# Side-chain swaps in a nanobody against a cyclophilin-like protein

Our target is the Cyclophilin TM1367-like domain-containing protein from Candidatus Verstraetearchaeota.

Target sequence: MPSSKESEIPILIEFESAKAEGVLSRILSPRTVESIVGALPFTSRTFLWKEEIYFETPVSAGPEKPRSTVTPGTLAYWPPSRAFCVFFGDSQPYSPVNVVGKLVSPLEAVRRVKRGEWVTVRMKC

Starting nanobody, numbered sequentially along the chain: QVQLQESGGGLVQPGGSLRLSCAASGFTIGDYAMSWVRQAPGEGREWVSSIWDGDDTTYYADSVKGRFTIARDNVKNTLYLLMDSLKSDDTAVYYCARLGSPFNADSWGQGTQVTVSS

A model of the two together, with the target as the first chain:
């Protein structure tokens, strides 16, 4: 019921080796976030590249205020591969992304994640 | 085999223009997000421009907006970077990259040198 007051939506990102909490923000990318929320829960397989975890989603969304600068803990969506991205380092991307939220858990929570783990994203009740 | 080969670099005066080409083989260039990334001496790699698959939407770093144009020719399977109004700060090796994710360029070319000097 608190739809207009839920500008921030708590989520769980559950890997086989780790569990992280995050928040999606409708203010950052309202259409992208709405599409992600409508697809929760979903399960995917992780890829890992340096300090980026990413996995495909069932979401199909176009660019929305895409940004080329991110900070550690940023959650983003990347339209070319329909990917949910978790950034936990200092590197900057080679492509702009739709920023959708941030991790609430410490960055160390996701450093144990390995390539190929199953991941489930769900709303935190 | 996936290969990317850049060409078109060279020495140019400030205010000049160059067109870089990136010939792709082993994949269809229109099916992937593609980027130009540059590396100046003593610096890390810096994103310059991207063109996304599908609708061919283009993106540019603030430092090159209005001066550079990325384009893709799907018939020739080639990516281009049209560089106008070149400045000394644009001196770098320019790489063509195929992206698997925003941080993961899964294929790189060998690079082409652009030198802007008066």
């Amino acid at each position: 019921m608190p739809s207009s007051k839920e500008s921030e939506i708590p989520i769980l990102i559950e890997f086989e080796s780790a569990k992280a909490e995050g928040v999606l923000s409708r203010i950052l990318s309202p259409r992208t976030v709405e599409s992600i929320v409508g697809a929760l829960p979903f399960t995917s397989r992780t890829f890992l590249w340096k300090e980026e975890i990413y996995f495909e989603t069932p979401v199909s969304a176009g660019p929305e205020k895409p940004r080329s600068t991110v900070t550690p803990g940023t959650l983003a969506y990347w339209p070319p591969s329909r990917a949910f991205c978790v950034f936990f380092g200092d590197s900057q991307p080679y492509s702009p992304v739709n920023v959708v939220g941030k991790l609430v858990s410490p960055l160390e929570a996701v450093r144990r994640v390995k390539r190929g783990e199953w991941v489930t994203v769900r709303m935190k009740c | 085999q996936v290969q990317l080969q850049e060409s078109g670099g060279g020495l140019v005066q400030p205010g000049g223009s160059l067109r870089l080409s990136c010939a792709a083989s082993g994949f269809t260039i229109g099916d992937y997000a593609m980027s130009w990334v540059r590396q100046a001496p003593g610096e890390g790699r810096e994103w310059v421009s991207s063109i996304w698959d599908g609708d061919d939407t283009t993106y540019y770093a603030d430092s090159v907006k209005g001066r550079f144009t990325i384009a893709r020719d799907n018939v020739k399977n080639t990516l281009y970077l049209l560089m106008d109004s070149l400045k000394s700060d644009d001196t770098a090796v320019y790489y063509c990259a195929r992206l698997g994710s925003p941080f993961n360029a899964d294929s790189w070319g060998q690079g082409t040198q652009v030198t802007v000097s008066s």

Every structure and binding outcome here is predicted from a modeled interface, and none is measured.

## Mutant 1: W52->F

We begin in the binder's CDR2 with W52->F. The tryptophan rests against target P63, P79, P80 and P96 and hydrogen-bonds to S95.

Predicted affinity increases, and this becomes our baseline, the best design so far. F52 loses the hydrogen bond but keeps all four prolines, while binder P102 gains contact with target F87. A compact, nonpolar ring probably suits this proline-rich patch.

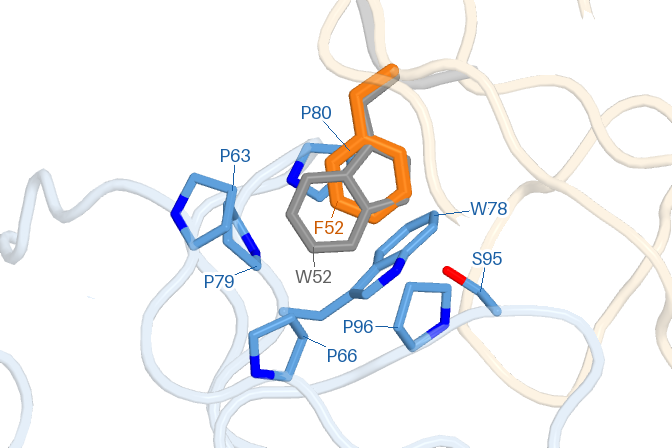
W52->F, with the old side chain gray, the new one orange and target residues, including P63, P79, P80 and P96, blue. Dashes in these pictures mark polar contacts in a single prediction; only those that persist from model to model count as bonds in the text.

## Mutant 2: P102->H

Now to CDR3 and P102->H. This proline nestles among target W78, C85, F87 and V97, and shares a backbone hydrogen bond with Y94.

The mutant ranks far lower, and the model cannot place it reliably. Histidine is larger and more polar, and it likely spoils both the snug fit and the loop shape that proline imposes.

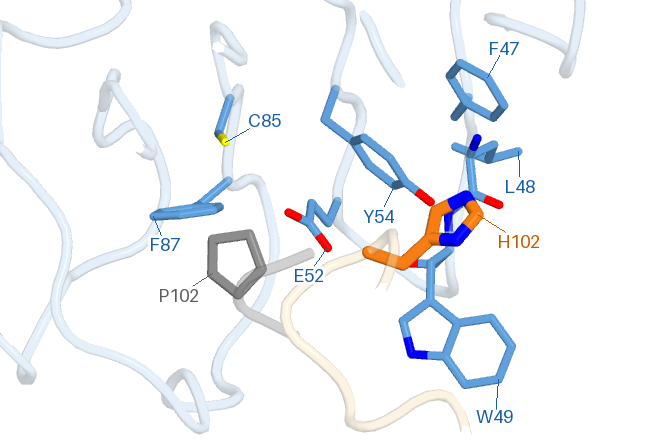
P102->H laid onto the baseline pose, near target W49, E52, Y54, C85 and F87.

## Mutant 3: F103->I

Next door, we have F103->I. The binder's phenylalanine touches target E52, V70, F87, S91, Q92 and P93, and its backbone hydrogen-bonds to W49 and E52.

The predicted effect is strongly negative, with no dependable complex to inspect. Isoleucine branches right beside the backbone, which may be awkward where that backbone must approach the target.

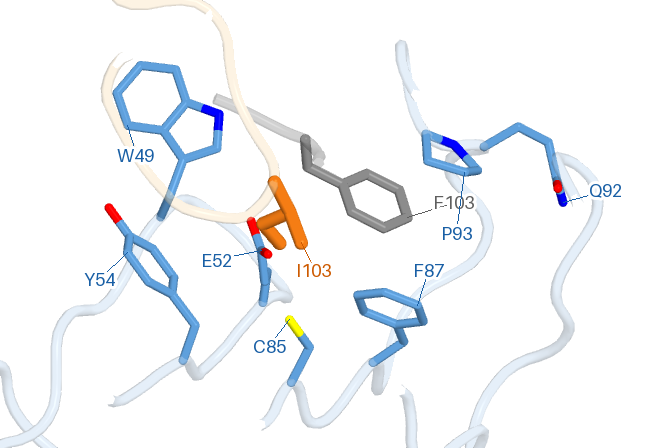
F103->I overlaid on the baseline pose, with target W49, E52, F87, Q92 and P93.

## Mutant 4: F103->G

With F103->G, we remove the binder side chain that reaches target V70, F87 and P93.

This swap is expected to reduce affinity sharply, and no convincing arrangement emerges. Glycine presumably leaves the hydrophobic space empty and loosens the loop.

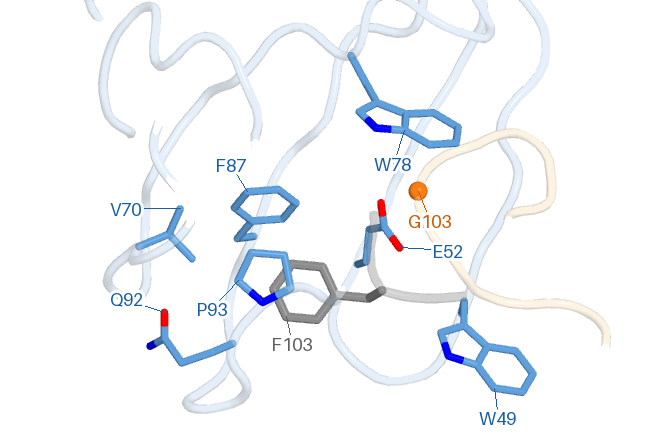
F103->G set on the baseline pose, among target W49, E52, V70, F87 and P93.

## Mutant 5: S50->H

Back in CDR2, consider S50->H. In the baseline, this serine only grazes target Y94, S95 and P96.

By the model, the mutant is far less likely to bind, and its position on the target is uncertain. Light contact need not mean spare room, and a histidine ring may simply be too big here.

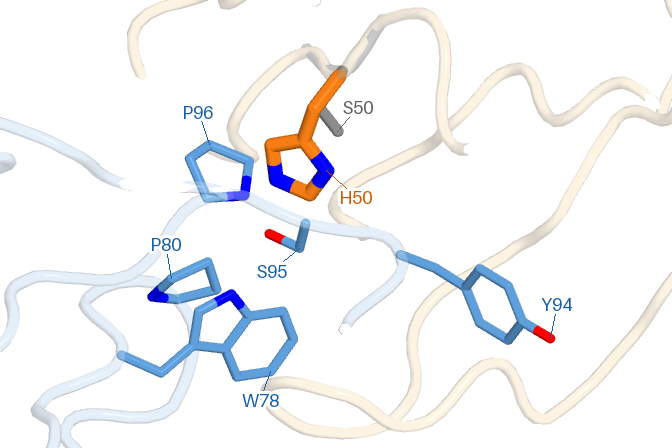
S50->H superimposed on the baseline pose, beside target Y94, S95 and P96.

## Mutant 6: P102->N

P102->N puts an amide in place of the binder proline that meets target W78, C85, F87 and V97.

Predicted affinity decreases steeply, leaving no trustworthy contacts to read. As with histidine, the likely cost is a polar group in nonpolar surroundings, along with a less constrained backbone.

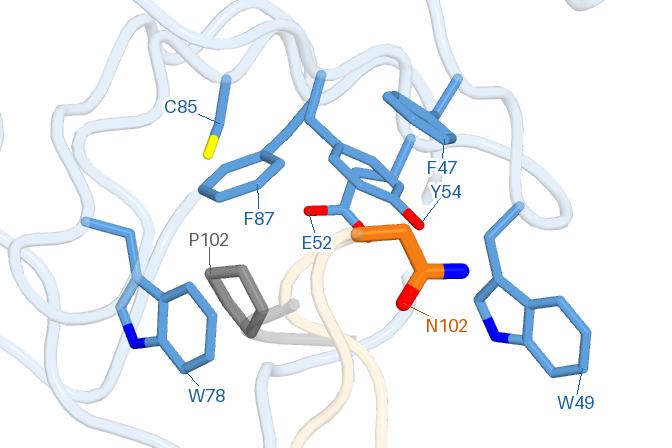
P102->N laid onto the baseline pose, near target Y54, W78, C85 and F87.

## Mutant 7: F103->L

In F103->L, leucine replaces the binder ring lying against target E52, V70, F87 and the stretch from S91 to P93.

This one ranks far lower, and the model finds no reliable placement. Leucine is hydrophobic and lacks isoleucine's early branch, so without contacts to examine, the size of the drop is unexplained.

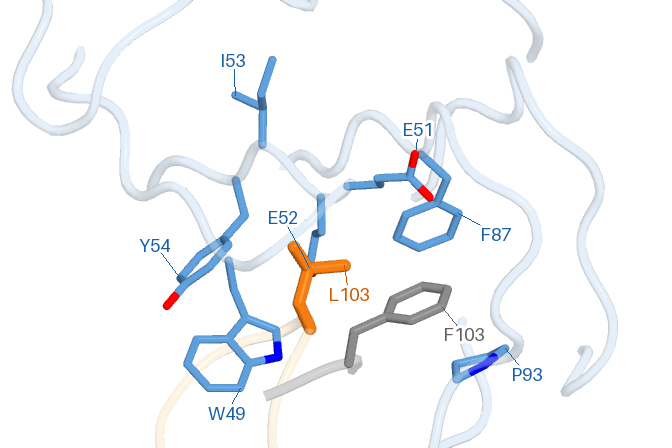
F103->L overlaid on the baseline pose, with target W49, E52, F87 and P93.

## Mutant 8: D53->P

Our next swap is D53->P in CDR2, where the aspartate just brushes target P80.

The predicted effect is positive, so P53 joins F52 in the baseline. The new proline sits properly against target P80. Trading a charge for a small nonpolar ring plausibly suits that surface, and may also steady CDR2.

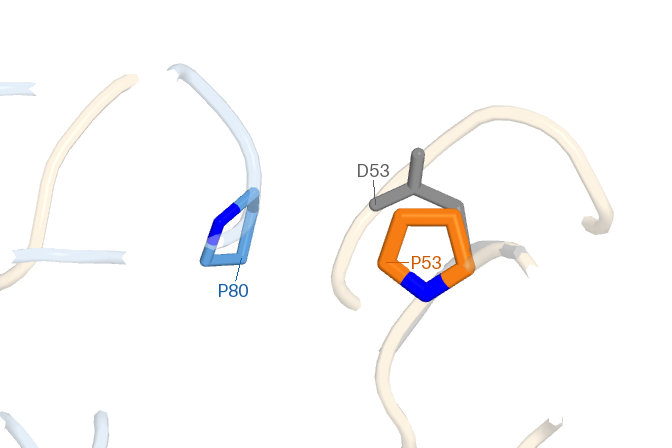
D53->P beside target P80.

## Mutant 9: S35->Y

Over in CDR1, we try S35->Y. The serine hydrogen-bonds to the backbone of target Y94.

We see a large decrease in predicted affinity, and no credible complex. Tyrosine also has a hydroxyl, but carries it much farther out, on a ring that probably cannot fit.

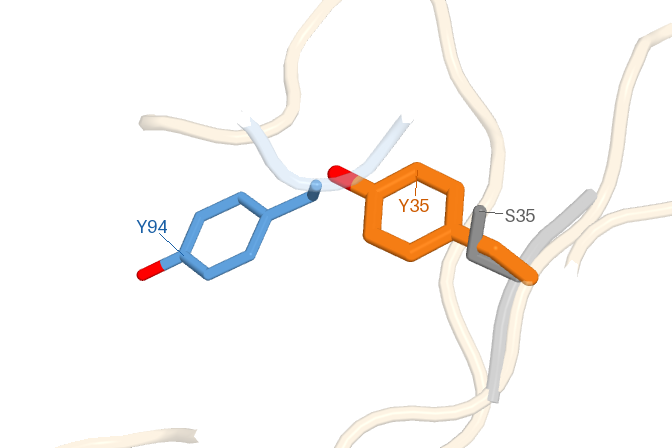
S35->Y set on the baseline pose, next to target Y94.

## Mutant 10: F52->Y

F52->Y adds a hydroxyl to the binder ring that touches target P63, P79, P80 and P96.

The mutant ranks lower. Y52 hydrogen-bonds to target W78, S95 and the P96 backbone, and leans on P80, S95 and P96, but loses P63 and P79. Notice that tryptophan and tyrosine both make hydrogen bonds here, and both trail phenylalanine. Nonpolar fit seems to matter more.

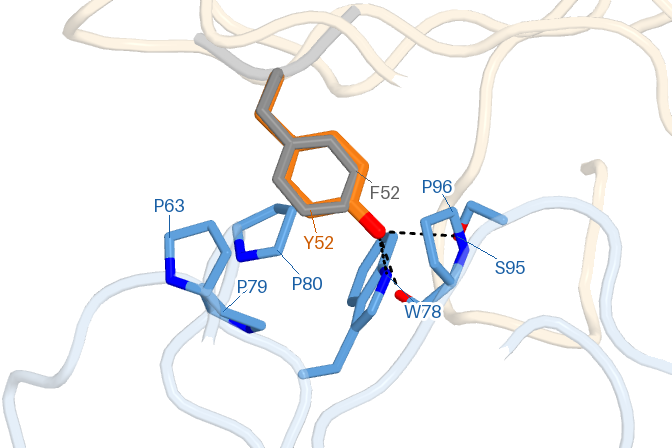
F52->Y among target P63, W78, P79, P80, S95 and P96.

## Mutant 11: F103->L

Here is F103->L again, now on the baseline carrying P53. The phenylalanine still contacts target E52, V70, F87 and S91 through P93.

Predicted affinity is essentially unchanged, and the baseline keeps F103. Leucine holds the backbone hydrogen bonds to target W49 and E52, and all the packing except V70. So an aromatic ring is not always required. Perhaps binder P53 makes the complex more tolerant, though the contacts do not show how.

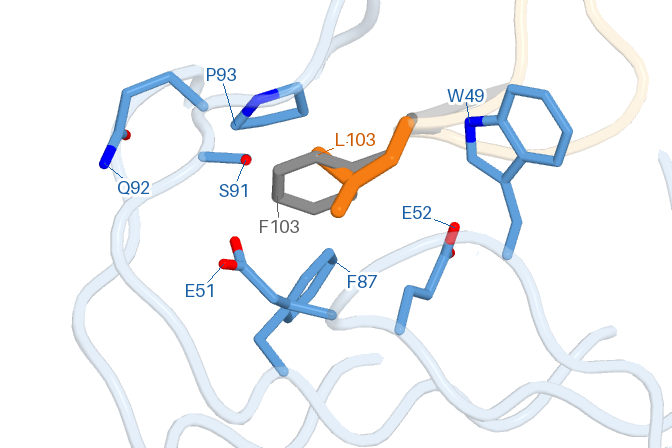
F103->L with target W49, E52, F87, S91, Q92 and P93.

## Mutant 12: S101->K

Staying in CDR3, take S101->K. The serine hydrogen-bonds to target E52 and lies against Y54.

The swap is expected to reduce affinity greatly, and the model settles on no clear pose. You might imagine a salt bridge to target E52, but lysine is probably too long for the space serine occupies.

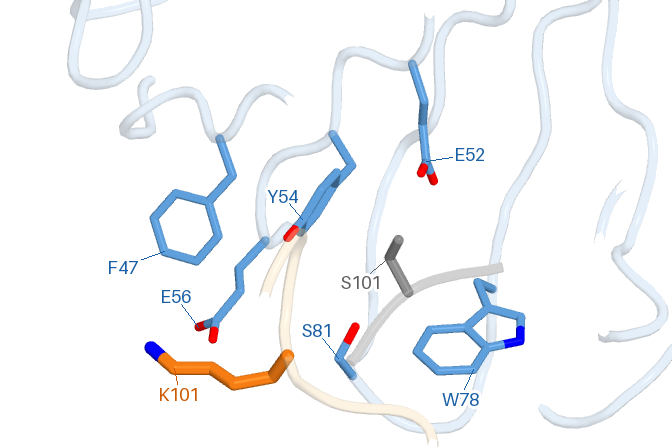
S101->K superimposed on the baseline pose, near target E52, Y54, E56 and W78.

## Mutant 13: P53->F

P53->F exchanges the CDR2 proline, which rests on target P80, for an aromatic residue.

By the model, binding becomes much less likely, and the placement is unreliable. Hydrophobicity alone is apparently not enough here; proline's small size or fixed backbone may be what counts.

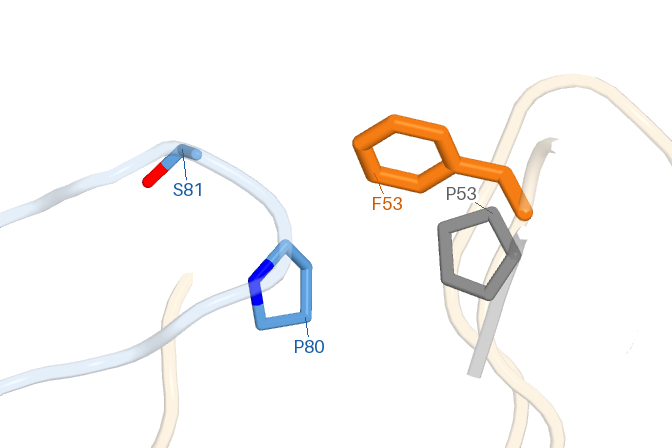
P53->F beside target P80 and S81.

## Mutant 14: S101->G

With S101->G, we take away the binder side chain that meets target E52 and Y54.

The predicted effect is negative. Glycine gives up both contacts and only skims target W78. Binder P102 picks up target E52, and binder N104 gains a hydrogen bond to target Y54, but these apparently cannot make up for the serine.

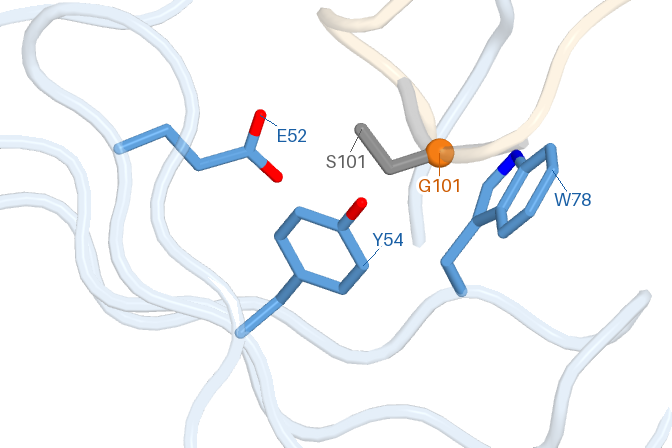
S101->G with target E52, Y54 and W78.

## Mutant 15: G100->R

One step back along CDR3 is G100->R. The glycine makes only faint contact with target Y54 and W78.

This swap is expected to enhance affinity, and R100 enters the baseline. Arginine itself only grazes target Y54, W78 and S81, so its own contacts do not explain the gain. Binder N104 recovers a hydrogen bond to target Y54 that it has in the starting design, which suggests an indirect effect on the loop.

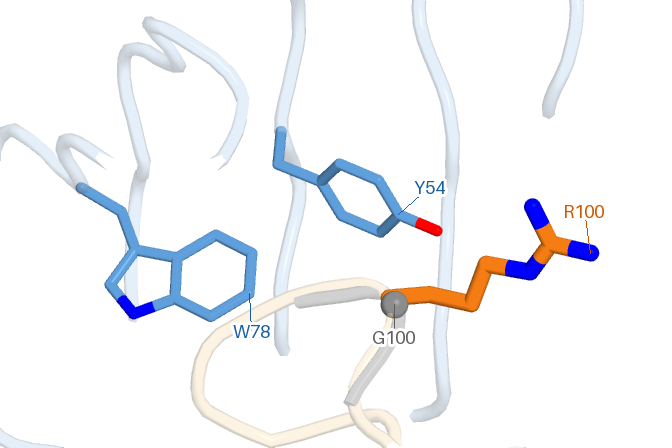
G100->R near target Y54 and W78.

## Mutant 16: N104->I

Now consider N104->I. This CDR3 asparagine lies against target W49 and hydrogen-bonds to Y54.

Predicted affinity decreases, so N104 stays. Isoleucine touches both aromatic residues but cannot make that hydrogen bond, and binder F103 also loses its backbone bond to target W49. The amide probably helps hold this part of the loop in register.

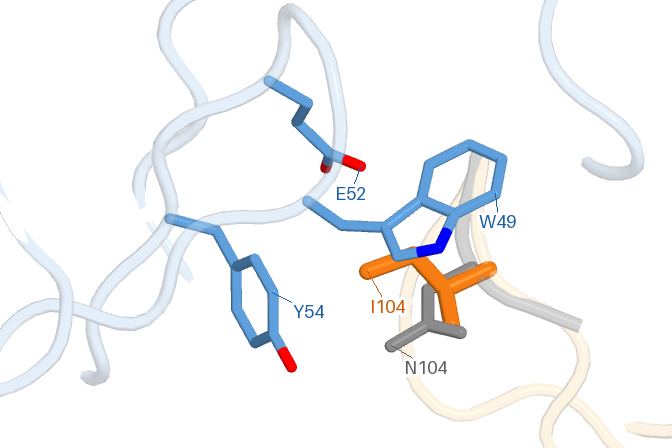
N104->I with target W49, E52 and Y54.

## W52->F, D53->P and G100->R together

The best design carries these three swaps. It ranks far higher than the start, and its interface is predicted with confidence.

Final sequence: QVQLQESGGGLVQPGGSLRLSCAASGFTIGDYAMSWVRQAPGEGREWVSSIFPGDDTTYYADSVKGRFTIARDNVKNTLYLLMDSLKSDDTAVYYCARLRSPFNADSWGQGTQVTVSS

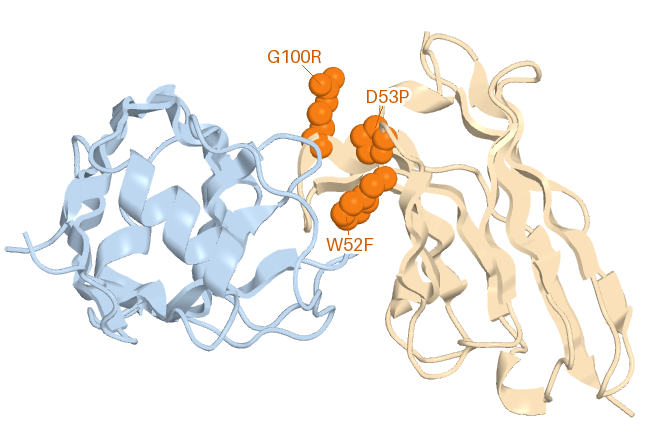
The whole final complex, with the target pale blue, the binder pale orange and the side chains that differ from the start as orange spheres.

So what does this target want from a binder? Against its prolines P63, P79, P80 and P96, the predictions favor compact nonpolar rings in CDR2: phenylalanine at 52 and proline at 53. Target Y94 is surrounded by binder V37, W47, L99 and W108, while binder A33 and Y59 add packing nearby, though none of those positions is varied here.

In CDR3, the predictions favor proline at 102 against target W78, C85, F87 and V97, and a large hydrophobic residue at 103. Phenylalanine is the safer choice there, since leucine matches it only with binder P53 present. On either side, the small polar S101 and N104 supply hydrogen bonds to target E52 and Y54, respectively. Arginine is preferred to glycine at binder position 100, for reasons that remain unclear.

The model disfavors bulky replacements at binder positions 35, 50, 53 and 101, polar ones at 102, glycine at 101 or 103, and isoleucine at 103 or 104. At 52, it favors keeping a plain nonpolar ring over adding hydrogen bonds.